# Substitutions in a minibinder against an S4 domain protein

The binder covers a surface of strands, helix and loops on an RNA-binding S4 domain protein from Bacteroidota, where nonpolar side chains lie beside polar and charged ones.

Target sequence: MIEFILTGDYIQMIQLLKATNLVQTGGEAQIVVSQGEVKYNGTVDTRKRLKVKQGDLVEFRGHQILVK

Starting minibinder, 78 residues: DNRPSARFIDKDGNTVDFQLSKDGKTVFVYNAKFDALMQMSLRKAGDIVQIMQAHGWKVDPDSKRARQLLAILKRALQ

The predicted pose of the binder on its target:
């Protein structure tokens, strides 16, 4: 479990993946999201600019990111 | 304070800082580019360090505190 502390109203999905260092570039982040490798609150979601908010759970390659 | 801690720097000068918590059970991680603060287990922090090192991130400076942190994370991955 990675606990991500949100300081603004939201973070975009692709920015969240980069900020955790699970991917290294924006291109990489866009590819993995579009290919369905990311779950948003238990469901695969391919929206690259999905606004992730406090309380949301993101799952990617066996990592769980709780936004708090 | 003297807690084990390490700064990683990439080729562009971006930094990610790791600091062991006071109770030694978790790691605080700060990614300056995104102003992103995270907290995770020792094992998860070790996983992240391995990913970053595979992508050319380097510890700078290579201090006693950095070596202590990396040793703790390596042990957690065993």
């Amino acid at each position: 479990m990675i606990e991500f502390i949100l300081t603004g109203d939201y973070i975009q999905m692709i920015q969240l993946l980069k900020a955790t260092n699970l991917v290294q570039t924006g291109g990489e982040a866009q590819i993995v999201v579009s290919q369905g490798e990311v779950k948003y609150n238990g469901t695969v979601d391919t929206r690259k600019r999905l606004k992730v908010k406090q309380g949301d759970l993101v799952e990617f390659r066996g990592h769980q990111i709780l936004v708090k | 304070d003297n807690r084990p801690s390490a700064r990683f720097i990439d080729k562009d000068g971006n930094t990610v800082d790791f600091q062991l918590s006071k109770d030694g059970k978790t790691v605080f991680v700060y990614n300056a580019k995104f102003d992103a603060l995270m907290q995770m287990s020792l094992r998860k922090a070790g996983d992240i360090v391995q990913i970053m090192q595979a992508h050319g991130w380097k510890v700078d400076p290579d201090s006693k505190r950095a070596r202590q942190l990396l040793a703790i994370l390596k042990r957690a991955l065993q």

All structures and binding effects described here are inferred by computation, and none is measured. Each variant is compared with the parent sequence, meaning the best design up to that point.

## 1. M38W

Problem: What does M38W do in the binder's fourth strand?

Solution: It is predicted to be strongly deleterious. M38 nestles among target I2, F4, A19 and T20, whereas the variant yields no reliable complex. The rigid indole is probably too bulky for this space.

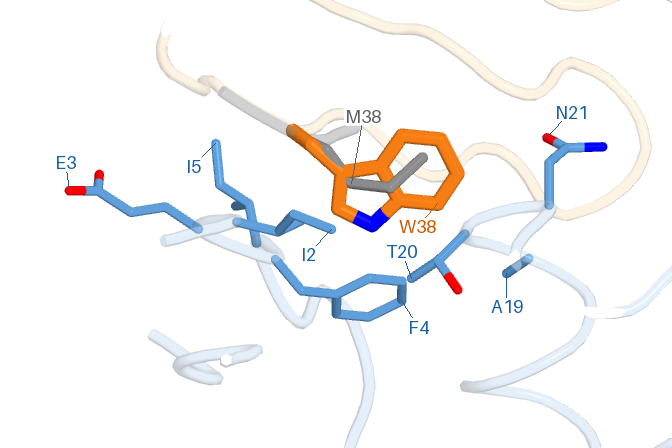
M38W overlaid on the parent pose near target I2, F4, A19 and T20, with the old side chain gray, the new one orange and target residues blue. Dashes in these pictures mark polar contacts in a single prediction; the text follows the consensus of the predictions, so the two can differ.

## 2. M40I

Problem: How does M40I, further along that strand, fare?

Solution: A strongly deleterious effect is predicted. M40 rests against target I2, but with isoleucine the binder's placement becomes uncertain. Both residues are hydrophobic, so methionine's reach and flexibility may matter.

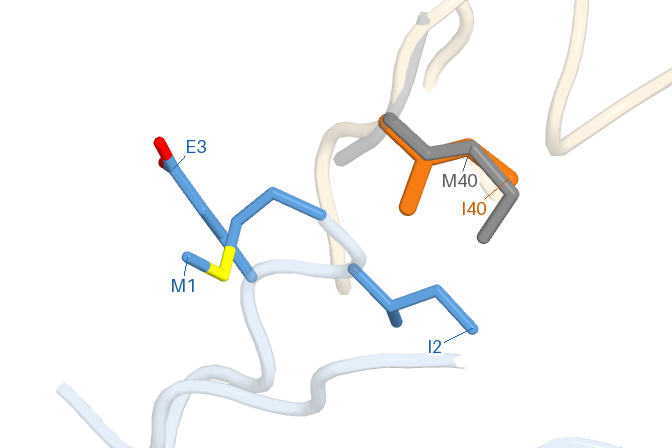
M40I overlaid on the parent pose beside target M1, I2 and E3.

## 3. F34D

Problem: What follows when F34D puts an acid in a binder loop?

Solution: The substitution is predicted to be highly deleterious. F34 lies against target K18 and A19, and no dependable binding mode emerges with aspartate. Although its charge complements lysine, it probably offers too little nonpolar surface.

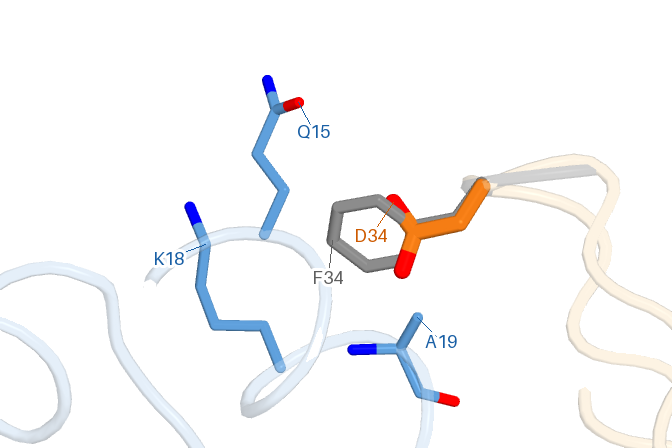
F34D overlaid on the parent pose near target Q15, K18 and A19.

## 4. A36E

Problem: What is the effect of A36E in the fourth strand?

Solution: It is predicted to be severely deleterious. The A36 methyl group touches target F4, while the variant cannot be placed reliably. Glutamate likely crowds the ring and brings charge into a nonpolar spot.

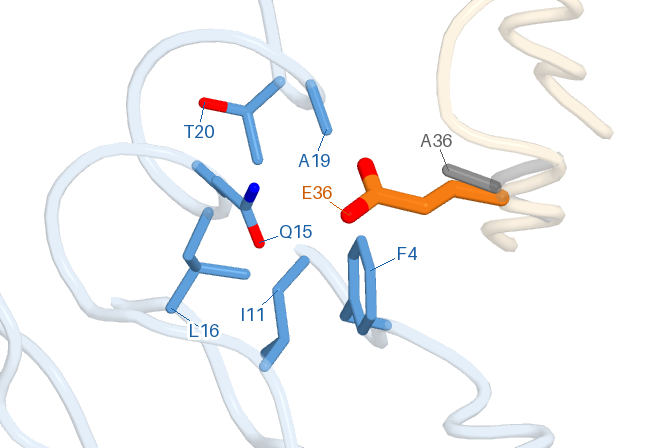
A36E overlaid on the parent pose near target F4, L16 and A19.

## 5. W57Y

Problem: How does the aromatic exchange W57Y, in a loop, compare?

Solution: It is predicted to be deleterious. W57 hydrogen-bonds to target Q24, whereas tyrosine only grazes target N21 and Q24. Binder I48 also loses contact with target L22, suggesting that this side of the interface loosens.

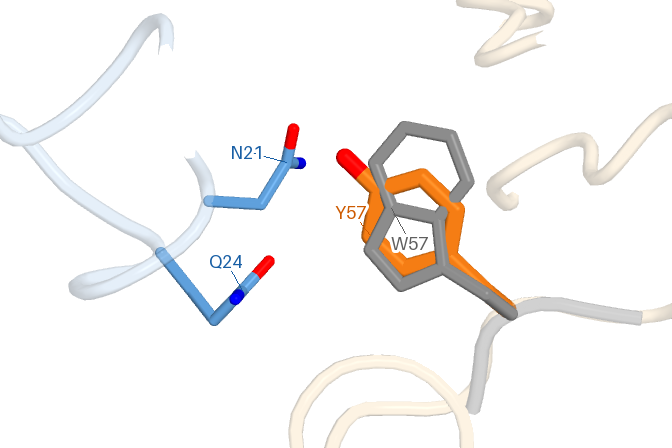
W57Y beside target N21 and Q24.

## 6. I48R

Problem: What happens with I48R in the binder's first helix?

Solution: The prediction is strongly deleterious. I48 makes a hydrophobic contact with target L22, and arginine leaves no convincing complex. A long, charged side chain is probably a poor partner for that leucine.

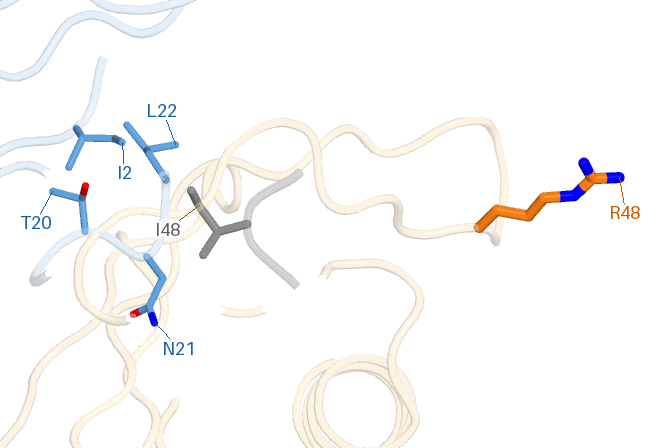
I48R overlaid on the parent pose near target I2, T20, N21 and L22.

## 7. S5A

Problem: What does S5A do in the binder's first strand?

Solution: It is predicted to be beneficial and joins the parent sequence. Neither serine nor alanine touches the target consistently, so contacts do not explain the gain.

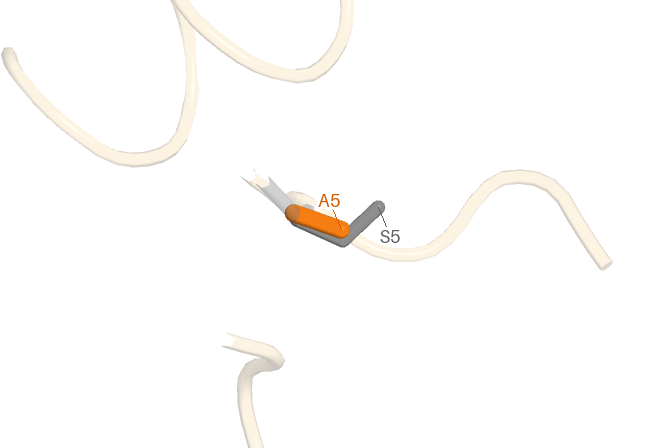
S5A, with no target residue near enough to draw.

## 8. M52I

Problem: How does the design respond to M52I in the first helix?

Solution: This variant is predicted to be highly deleterious. M52 leans on target N21, but isoleucine gives no trustworthy arrangement of the two proteins. Its shorter, branched side chain may miss that contact or fit the helix less well.

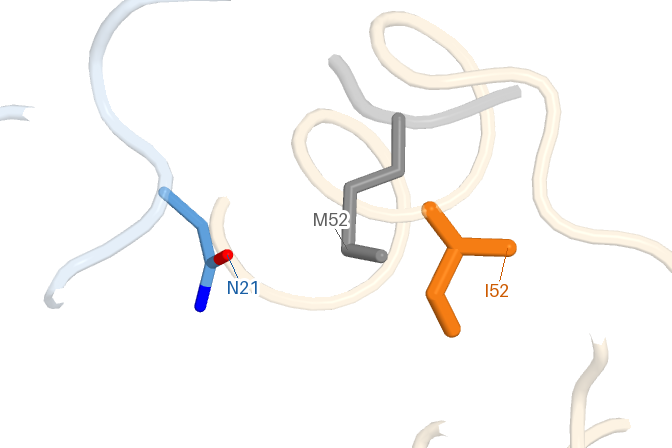
M52I beside target N21.

## 9. F34H

Problem: What comes of F34H, which trades one ring for another in the loop?

Solution: It is predicted to be strongly deleterious. Phenylalanine's packing against target K18 and A19 gives way to an uncertain binding mode. Histidine is smaller and more polar, so an aromatic ring alone appears insufficient.

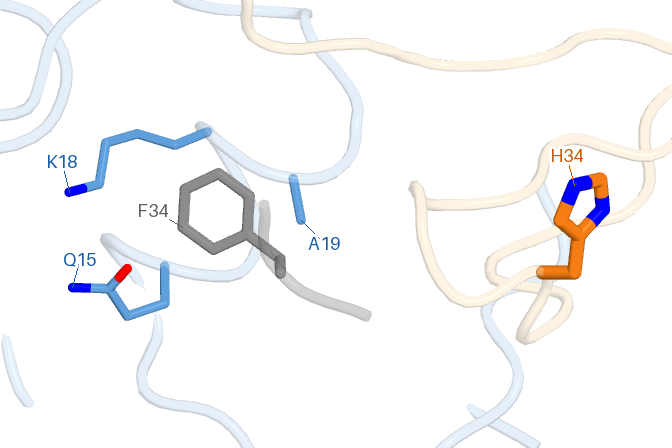
F34H overlaid on the parent pose near target Q15, K18 and A19.

## 10. K44A

Problem: What is the effect of K44A in the first helix?

Solution: A beneficial effect is predicted, and K44A is carried forward alongside S5A. Lysine touches target I2 and H63 and hydrogen-bonds to the latter, while alanine keeps only the I2 contact.

Elsewhere, binder S41 gains a backbone hydrogen bond with target M1, binder D47 meets target H63, and binder I51 reaches target L22. Removing the long side chain may let the helix and neighbouring loop settle closer, outweighing the lost bond.

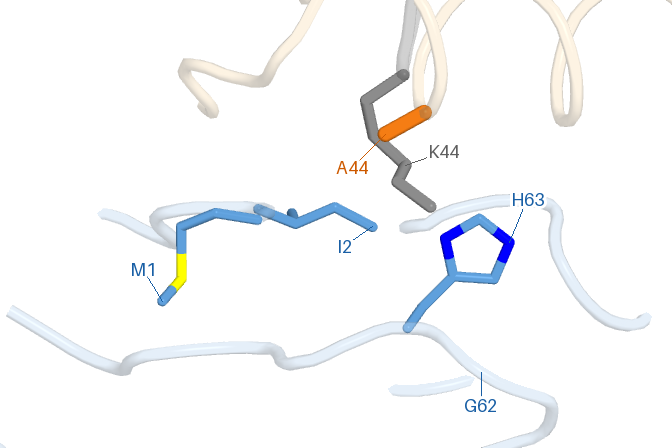
K44A near target M1, I2, G62 and H63.

## 11. L37Q

Problem: How does L37Q fare in the fourth strand?

Solution: It is predicted to be neutral, and the parent sequence keeps leucine. Both residues rest against target I5 and form a backbone hydrogen bond with it. That bond needs no particular side chain, which may explain the tolerance.

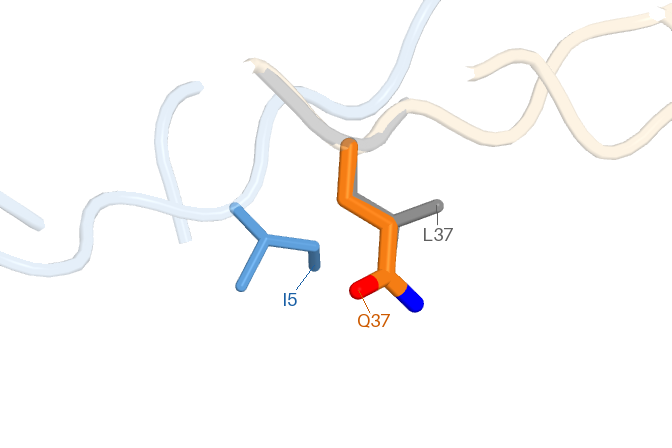
L37Q beside target I5.

## 12. M38E

Problem: What happens when M38E adds a charge to the same strand?

Solution: The effect is predicted to be severely deleterious. Methionine fills the space between target I2, F4, A19 and T20, while glutamate produces no reliable complex. Burying a carboxylate is costly, and together with M38W this suggests that both shape and hydrophobicity count.

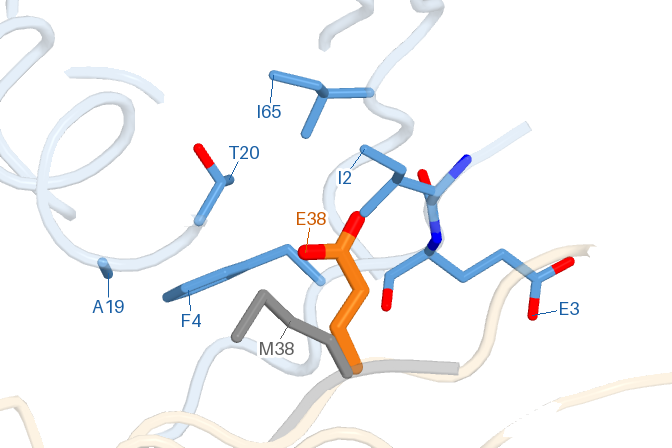
M38E overlaid on the parent pose among target I2, F4, A19 and T20.

## 13. S41L

Problem: What does S41L do in the loop after the fourth strand?

Solution: It is predicted to be highly deleterious. S41 bonds to target M1 backbone to backbone, but the leucine variant has no well-defined placement. A larger, nonpolar side chain may disturb the loop's shape or obstruct its approach.

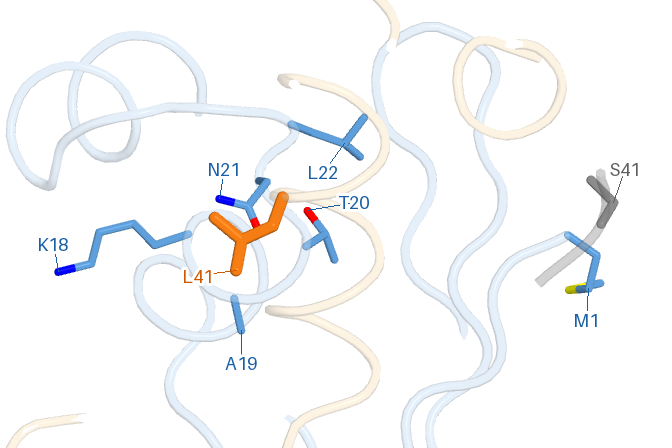
S41L overlaid on the parent pose, with target residues including M1, T20 and L22.

## 14. F34R

Problem: How does the loop substitution F34R compare with the parent sequence?

Solution: The prediction is neutral, so F34 stays. Arginine preserves the packing against target K18 and A19, despite bringing a positive charge near the lysine. Its long aliphatic stem may supply contact surface that aspartate and histidine cannot.

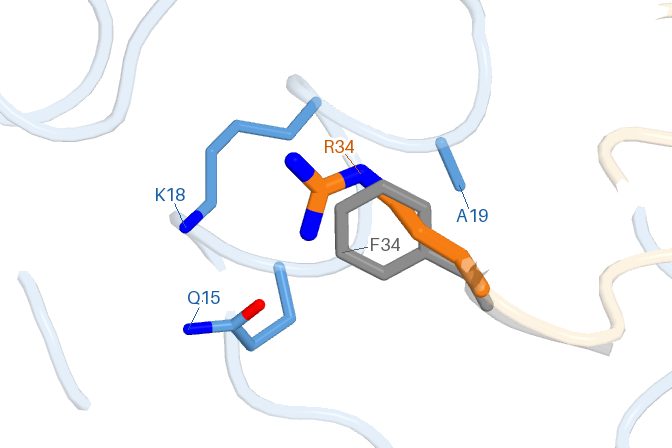
F34R near target Q15, K18 and A19.

## 15. N31P

Problem: What follows from N31P in the binder's third strand?

Solution: It is predicted to be deleterious. N31 hydrogen-bonds to target N21 and to the backbone of target A19, whereas proline merely touches A19. Binder D47 gains a hydrogen bond to target H63, apparently too little to compensate.

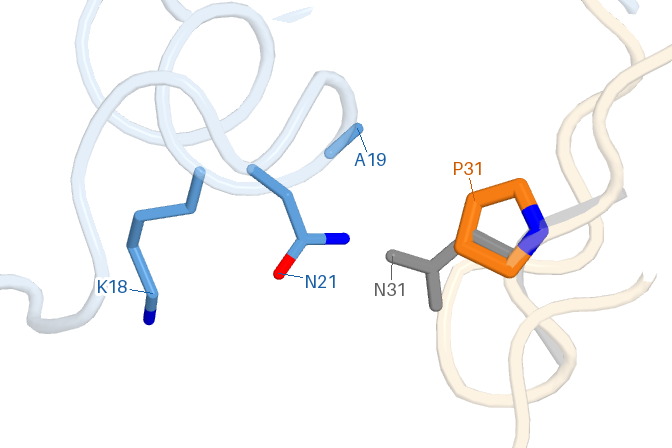
N31P near target K18, A19 and N21.

## 16. N31S

Problem: What about N31S at the same position?

Solution: Serine is predicted to be strongly deleterious. Where asparagine bonds to target A19 and N21, this variant gives no dependable complex. Serine can form hydrogen bonds too, but is probably too short to bridge these partners.

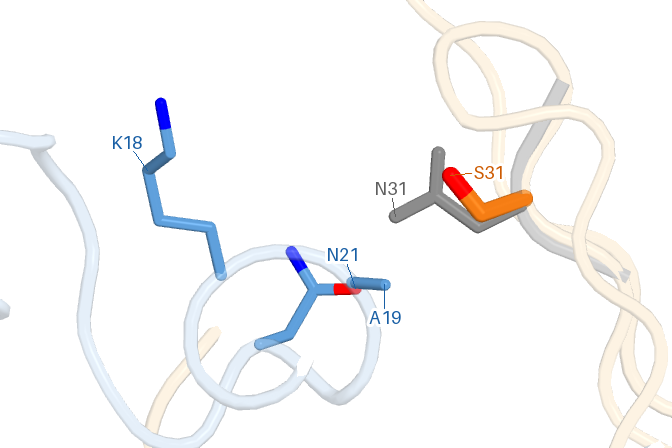
N31S overlaid on the parent pose near target K18, A19 and N21.

## 17. S41F

Problem: How does S41F affect the design from the loop before the first helix?

Solution: A severely deleterious effect is predicted. The parent's backbone bond to target M1 gives way to an uncertain placement of the whole binder. As with leucine, nonpolar bulk seems ill suited to this loop.

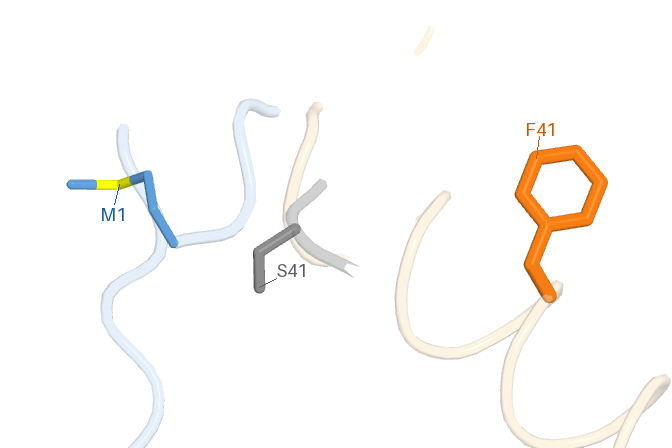
S41F overlaid on the parent pose beside target M1.

## The resulting design

The best design overall is S5A/K44A, a pair predicted to be strongly beneficial relative to the start, with a confidently modelled interface.

Final sequence: DNRPAARFIDKDGNTVDFQLSKDGKTVFVYNAKFDALMQMSLRAAGDIVQIMQAHGWKVDPDSKRARQLLAILKRALQ

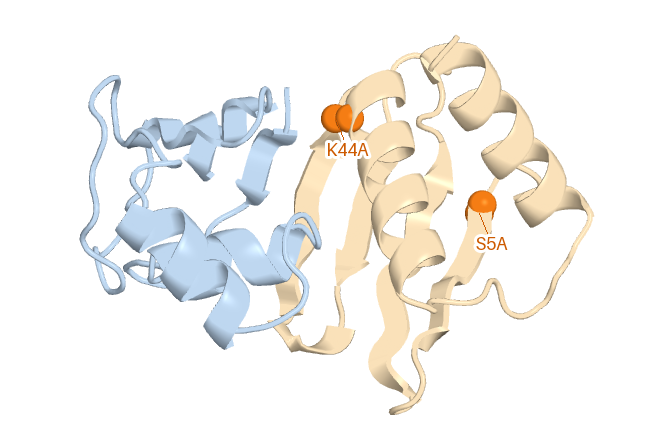
The final complex, with the target pale blue, the binder pale orange and the S5A/K44A side chains as orange spheres.

## What does this target want from a binder?

The predictions favor a binder strand that pairs with the target's backbone, joining binder L37 and Q39 to target I5 and E3, and continuing through loop residue S41 to target M1. Along it, they favor small A36 and flexible, hydrophobic M38 and M40 over the patch formed by target I2, F4, A19 and T20.

Around that core, they favor hydrogen bonds from binder N31 to target A19 and N21, and from binder W57 to target Q24. In the binder's helix, nonpolar I48 and I51 cover target L22, M52 meets target N21, and alanine is preferred to lysine at position 44. Alanine is also preferred at binder position 5, away from the interface. Binder position 34 accepts phenylalanine or arginine, and position 37 leucine or glutamine.

In the binder, the predictions disfavor glutamate at 36 or 38, arginine at 48, tryptophan at 38 and bulky hydrophobic residues at 41. They also weigh against isoleucine at 40 or 52, aspartate or histidine at 34, proline or serine at 31, and tyrosine at 57.